The target is a ricin B lectin domain-containing protein from Fibularhizoctonia psychrophila, possibly a single domain of it. The binder is an antibody Fv.

Target sequence: MSLPSGYYLIKHQRSNKNVSRYRIEDKSLNPKRVLVLPDSTDSYDDPVWIIESSGDGNYHFTNRGGAASVINGNIYCNILRSEGNDVWQVKPGPGPNVFQITNSEGLNWSVNNTDDYSQIATSPSPDFFVITPCQE

Starting binder: VH: DVQLKQSGSSLVQPSQSLSVTCTVSGFPLVIYSLHWVRQSPGKGLEWLGVIKYNSKTKYNAAFISRLSITKDNSKSQVFFKMNSLQARDTAIYYCARLSAVVDTDDDSYYWGQGTSVTVSS VL: DIQVTQTPSSLSASLGGKVTITCKTSQDVYEELAWYQHKPGKGPRLLIHYADILAPGIPSRFSGSGSGRDYSFSISNLEPEDIATYYCLQLISKPTFGGGTKLEIK

Computed backbone of the complex, before any changes:
């Protein structure tokens, strides 16, 4: 099962909340948290992910120029791209456009806390995300 | 290499409409918002409106009744239309990608070359 | 909507000197405020974004500071090329430019 390389929105299936960086972040070049967010009715440039296939079922997920990576068990977007832990696989989930996002170490994107602005973590247990193409 | 190239009319009769097309290259419109700004002789820079990644718009309240911004992501084009122009609308009109947040991968200060619009009085 | 009050409306200063321009906003803009230079016949040029971060290629004699509702912009070691009009721009919601500051060098 493959996703074409392209532009996507990501929601957490169970909570139906958006998944992305938040527009208000610290000014550093440190990694930026990836969060569950309320509907972004007034945000104008932050929820779209670039998902790129690198072949062999491997993907890179980029939001606002940062690559989604595991740091201390949590999902961050690395601004400086100094880490090598940014390779993901997608597995079909229950329903259309629903996926499990995992890495070669068996760690999955996971929403442990569904409150707004809670950070995406990792877990050996599956969690599911709706990944839909952005309209042209 | 990011570029914003503008086209459209530069001489407009009173009460007529202005249409300007901004063609972008070097970034996808499906991710980034595009803004419109004008510089008039007496008022300096005024923000007019924005079209967002999802094609939703926000407009300056002073212009909302006569302004329409649309886009075609596949052609990398944004279309600016303003109706009922009067002499006070004589200005240079710009499309722009404006800075919003810190981001080392994004140089968010790109502007079109401007479209000089004269409305005969 | 957010009101932006930029002062002063004009400045005159000597080469090699320093000037400071301020912008006050009607609400907290969370440092989502930029400073632009505008010269006749050219498009606006970004100098500072996110209140205090220098845009690529901009000399360090330009600087910005501030938080909340109060923001400042300074040019040190003034050069003839700095003759321009300067604007702040808030970006937290519908973008709003300040009224501008015309800088002349005597």
């Amino acid at each position: 099962m493959s996703l074409p390389s392209g532009y996507y929105l990501i929601k957490h299936q169970r909570s139906n909340k958006n998944v992305s960086r938040y527009r208000i972040e610290d000014k550093s070049l440190n990694p930026k948290r990836v969060l569950v967010l309320p509907d972004s009715t007034d945000s104008y440039d932050d929820p779209v992910w670039i998902i790129e296939s690198s072949g062999d079922g491997n993907y890179h997920f980029t939001n606002r120029g940062g690559a989604a990576s595991v740091i201390n068990g949590n999902i961050y977007c690395n601004i400086l791209r100094s880490e090598g832990n940014d390779v993901w696989q997608v597995k079909p989930g229950p329903g259309p456009n629903v996926f499990q996002i995992t890495n070669s170490e068996g760690l999955n994107w996971s929403v442990n806390n569904t409150d707004d602005y809670s950070q995406i973590a990792t877990s050996p247990s599956p969690d599911f995300f709706v990944i839909t193409p952005c309209q042209e | 290499d990011v570029q914003l190239k503008q086209s459209g009319s530069s001489l407009v009769q009173p009460s007529q409409s202005l249409s300007v097309t901004c063609t972008v290259s070097g970034f996808p419109l499906v991710i980034y918002s595009l803004h419109w700004v004008r510089q008039s002789p007496g008022k300096g820079l005024e923000w007019l409106g924005v079209i967002k990644y999802n094609s939703k718009t926000k407009y300056n309240a002073a212009f909302i009744s006569r302004l329409s911004i649309t886009k075609d992501n596949s052609k990398s084009q944004v279309f600016f239309k303003m109706n009922s122009l009067q002499a006070r609308d004589t200005a240079i009109y710009y499309c722009a990608r404006l800075s919003a947040v810190v981001d080392t991968d994004d140089d968010s200060y790109y502007w079109g070359q401007g479209t000089s619009v004269t409305v005969s009085s | 909507d957010i009101q932006v009050t930029q002062t002063p409306s004009s400045l005159s200063a000597s080469l090699g000197g320093k000037v400071t321009i301020t912008c006050k906003t009607s609400q907290d803009v969370y440092e989502e405020l930029a400073w632009y230079q505008h010269k006749p016949g050219k498009g606006p040029r970004l100098l500072i974004h996110y209140a205090d971060i220098l845009a690529p290629g901009i000399p360090s004699r330009f600087s910005g500071s501030g938080s909340g509702r109060d923001y400042s912009f300074s040019i040190s070691n003034l050069e003839p090329e700095d003759i321009a009009t300067y604007y702040c721009l808030q970006l937290i919601s519908k973008p709003t430019f300040g009224g501008g500051t015309k800088l002349e060098i005597k």

The site combines nonpolar and aromatic target residues (Y7, L9, I24, Y44, V48) with charged ones (R23, K27, D42, D46). Binder residues are marked HC for heavy chain or LC for light chain, and numbering is sequential along each chain. However plausible they look, all structures and binding effects here are computed, not measured.

## Variant 1

What verdict would you give HC Y32S/D103L with LC I92L for binding the target?

Result: Favourable; predicted binding goes up. HC D103 only grazes target R64, whereas leucine packs against the nonpolar Y7 and I50. HC S32 brushes D46, where tyrosine has no steady contact. LC 92, previously just brushing R23 and I24, gains a backbone hydrogen bond to R23, as does LC L91.

The pose shifts, costing some packing by HC I31, V102 and T104, and no single substitution can take the credit. All three carry forward.

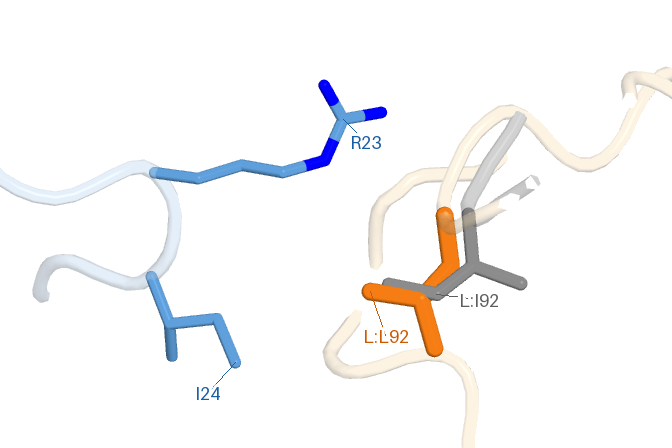
LC I92L beside target R23 and I24, with the old side chain gray, the new one orange and target residues blue. Here and below, any dashes link polar atoms that lie close in one sampled model; a bond that most other predictions lack is treated as absent in the text.

## Variant 2

In which direction does LC Y50N/S93Q shift affinity?

Result: Neither; predicted affinity is about level with the best design so far. In CDR-L2, asparagine keeps the backbone hydrogen bond to target K27 but loses tyrosine's packing there and its bond to the E25 backbone. LC 93 grazes Y44 either way, and LC L92 loses its bond to R23. The contacts do not explain why these losses cost so little. Neither substitution is kept.

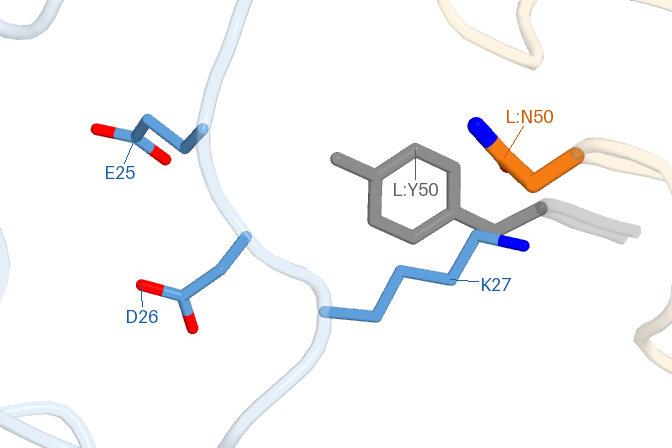
LC Y50N with target E25, D26 and K27.

## Variant 3

Does LC E32L make this a better or a worse binder?

Result: A better binder, by prediction. This CDR-L1 glutamate forms a salt bridge with target R23 in the starting design, but only grazes it in the best design so far. Leucine lightly touches R23 and I24, and LC L92 now packs against I24. A nonpolar side chain probably suits this spot better than a poorly paired charge. The substitution is kept.

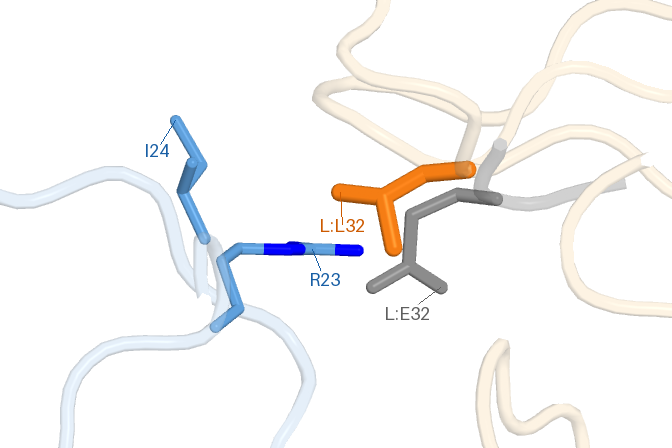
LC E32L with target R23 and I24.

## Variant 4

Is binding diminished in the HC I31D/K58R variant?

Result: Yes, predicted binding is greatly diminished. Beforehand, HC I31 packs against target Y7 and V48, and HC K58 against Y44. The variant has no reliable pose, so its contacts cannot be read. Placing a charge against the nonpolar Y7 patch is a plausible cause. Both substitutions are dropped.

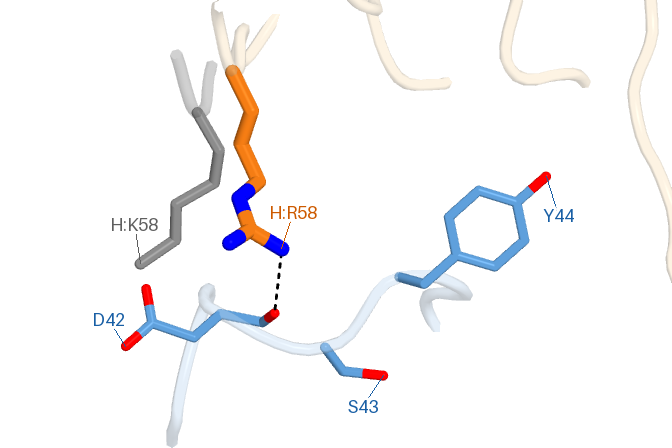
HC K58R with target D42, S43 and Y44.

## Variant 5

Does HC S32E/T104G raise binding?

Result: It doesn't; it lowers predicted binding. Glutamate puts a negative charge near target D46, which serine merely brushes, so repulsion is likely. Glycine gives up threonine's light touch on R64 and may loosen CDR-H3. A new hydrogen bond from framework HC N73 to the Q135 backbone does not compensate, and the pair is discarded.

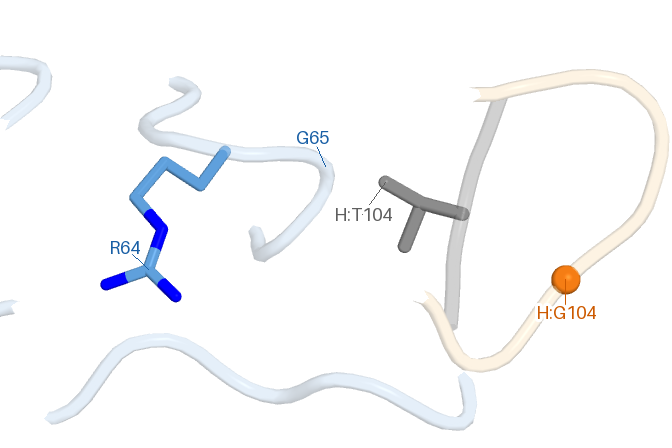
HC T104G with target R64 and G65.

## Variant 6

What is the verdict on HC V30L/K58R/T104V?

Result: Neutral; predicted binding is flat. HC 30 moves from target Y7 to C134 and E136, HC 58 swaps packing on Y44 for a salt bridge with D42, and HC 104 loses its slight contact with R64. These trades may cancel, and none is kept. Since K58R is tolerated here, I31D is the likelier cause of variant 4's loss.

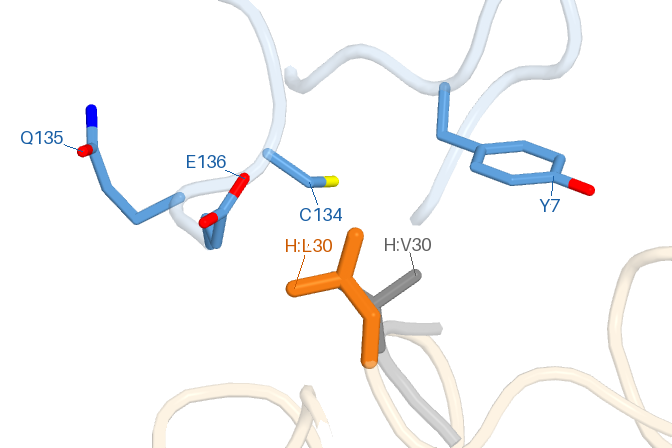
HC V30L with target Y7, C134, Q135 and E136.

## Variant 7

Which way does HC S32N with LC L32Q/S93V move affinity?

Result: Downward; predicted affinity drops. HC 32 still grazes target D46, and LC 93 still grazes D42 and Y44. LC Q32 gains a hydrogen bond to the R23 backbone, but replaces the leucine beside I24. Losing that nonpolar character may outweigh the bond, though the substitutions cannot be separated. None carries forward.

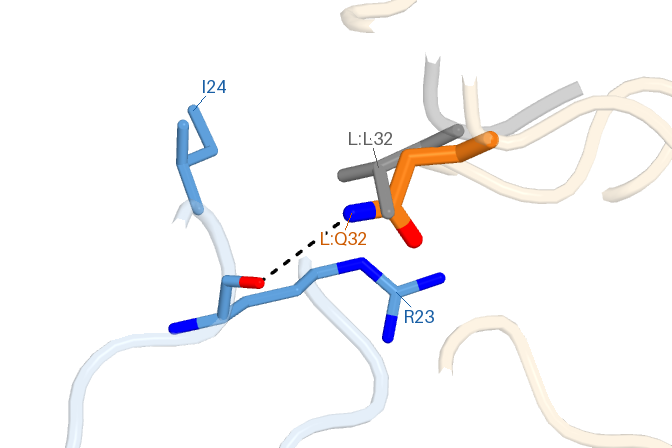
LC L32Q with target R23 and I24.

## Variant 8

Would you judge HC D106N/D107N with LC L32D a better or a worse binder?

Result: A worse binder, as modelled. In CDR-H3, D106 hydrogen-bonds to the target G65 backbone and D107 grazes R64; neither asparagine holds a steady contact. LC D32 forms a salt bridge with R23, but LC L92 loses its backbone bond there.

HC S33 gains contacts with Y44 and D45, and HC K52 a salt bridge with D42, so added contacts evidently need not mean a better design. The set is dropped.

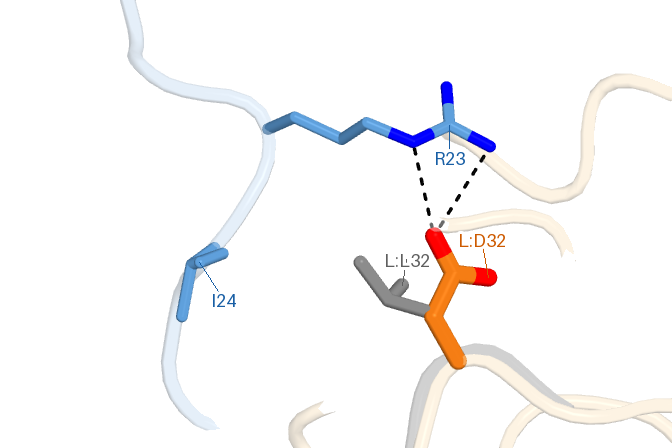
LC L32D with target R23 and I24.

## Variant 9

Is binding diminished by HC S32D with LC L32Q/L91V?

Result: Yes, computed binding is diminished. HC D32 makes a backbone hydrogen bond to target D46 but brings two negative charges together. LC Q32 again bonds to the R23 backbone, the shorter LC V91 loses leucine's light touch on R23, and LC E31 gains packing on K27. Repulsion and the loss of two leucines could each contribute. None is kept.

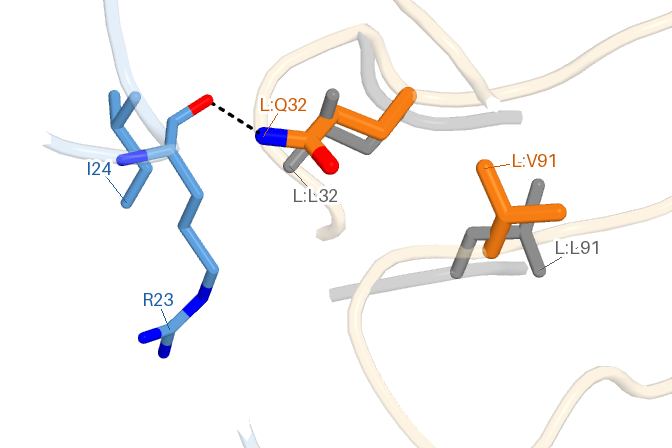
LC L32Q/L91V with target R23 and I24.

## Variant 10

Does HC I31F raise binding?

Result: It doesn't; predicted binding falls. Phenylalanine keeps this CDR-H1 position's packing on target Y7 and V48 and adds I50, while LC E31 gains packing on K27. These contacts do not explain the drop, although the rigid ring may fit less comfortably. Isoleucine stays.

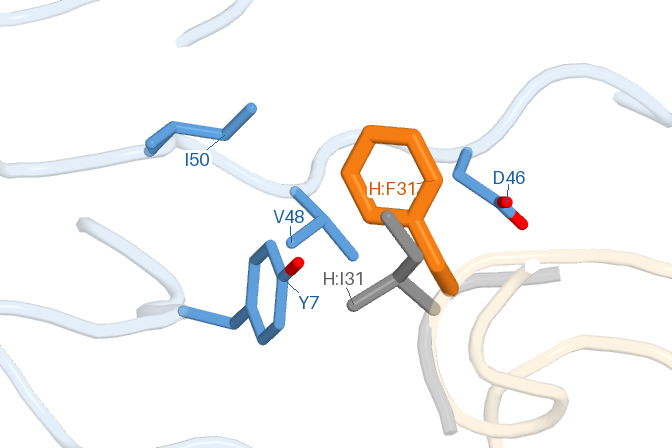
HC I31F with target Y7, D46, V48 and I50.

## Variant 11

How would you rate LC D52Y/L92H for binding?

Result: Strongly unfavourable; predicted binding falls sharply. LC D52 supplies a salt bridge to target K27, which tyrosine cannot make. LC L92 bonds to R23 through the backbone and packs against I24, which may suit polar histidine poorly. No dependable pose emerges, so either could be responsible, and both are discarded.

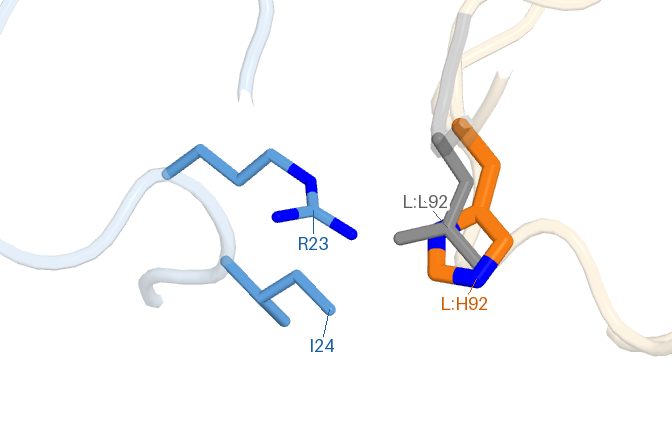
LC L92H with target R23 and I24.

## Variant 12

In which direction does HC V50Y/D107N with LC L91Q shift affinity?

Result: Neither; predicted affinity is essentially unchanged. HC 50 packs against target Y44 as valine or tyrosine, suggesting room for a larger side chain. LC 91 trades a light touch on R23 for a hydrogen bond to Y44, and HC 107 loses its slight contact with R64. The best design so far stands.

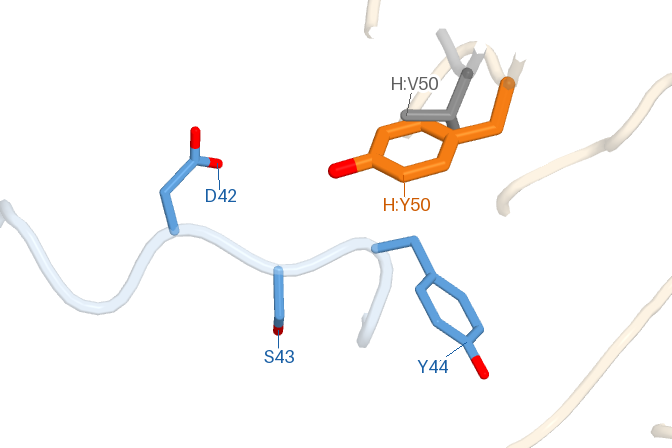
HC V50Y with target D42, S43 and Y44.

## Variant 13

Is the binder better or worse with HC V102L and LC E31D?

Result: Better, according to the prediction. HC 102 has no steady target contact before or after. LC D31 keeps glutamate's salt bridge with target K27 and also packs against it. The shorter acid may hold the lysine more snugly, but an indirect effect of HC L102 on CDR-H3 remains possible. Both carry forward.

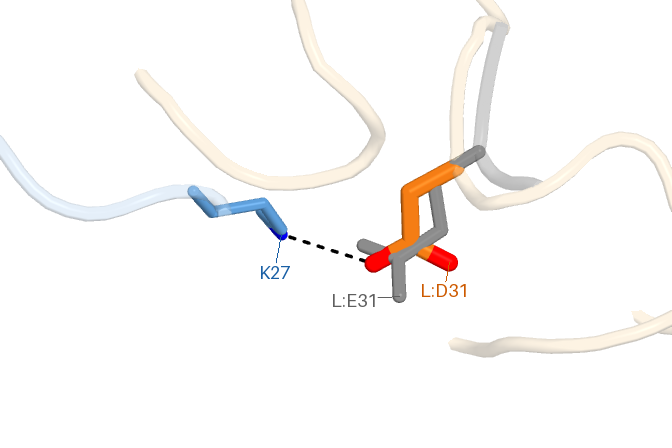
LC E31D with target K27.

## Variant 14

Is binding diminished in the LC Y30H variant?

Result: No, predicted binding is about the same. Both rings pack against target I24, so either seems to supply enough surface at this CDR-L1 position. Tyrosine stays.

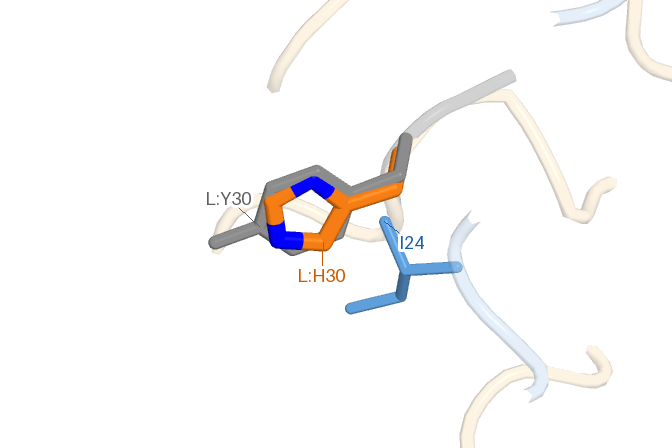
LC Y30H with target I24.

## What the target wants

The best design overall is variant 13, carrying HC Y32S/V102L/D103L and LC E31D/E32L/I92L. It has a confidently modelled interface and is predicted to bind far better than the start.

Final binder: VH: DVQLKQSGSSLVQPSQSLSVTCTVSGFPLVISSLHWVRQSPGKGLEWLGVIKYNSKTKYNAAFISRLSITKDNSKSQVFFKMNSLQARDTAIYYCARLSAVLLTDDDSYYWGQGTSVTVSS VL: DIQVTQTPSSLSASLGGKVTITCKTSQDVYDLLAWYQHKPGKGPRLLIHYADILAPGIPSRFSGSGSGRDYSFSISNLEPEDIATYYCLQLLSKPTFGGGTKLEIK

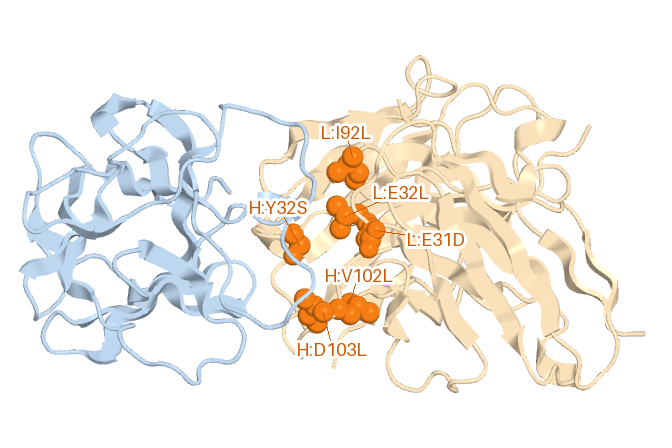
The final complex, with the target pale blue, the binder pale orange and side chains that differ from the start as orange spheres.

The predictions favour nonpolar packing on the target's Y7, L9 and V48, supplied by HC P28, V30, I31 and Y53. Around target Y44, HC H35 and LC L91 pack against the ring, while HC S33, K52 and K58 hydrogen-bond to the loop's backbone. In CDR-H3, L103 ends up against target L29, and T104 against I79.

On the light chain, they favour leucines at LC 32 and 92 and a ring at LC 30 for target R23 and I24. Target K27 is best served by the aspartates at LC 31 and 52, with LC Y50 alongside.

The predictions argue against phenylalanine at HC 31. Less certainly, because these substitutions come in groups, they discourage acids at HC 31 or 32, polar residues at LC 32 or 92, and giving up LC D52 or HC D106.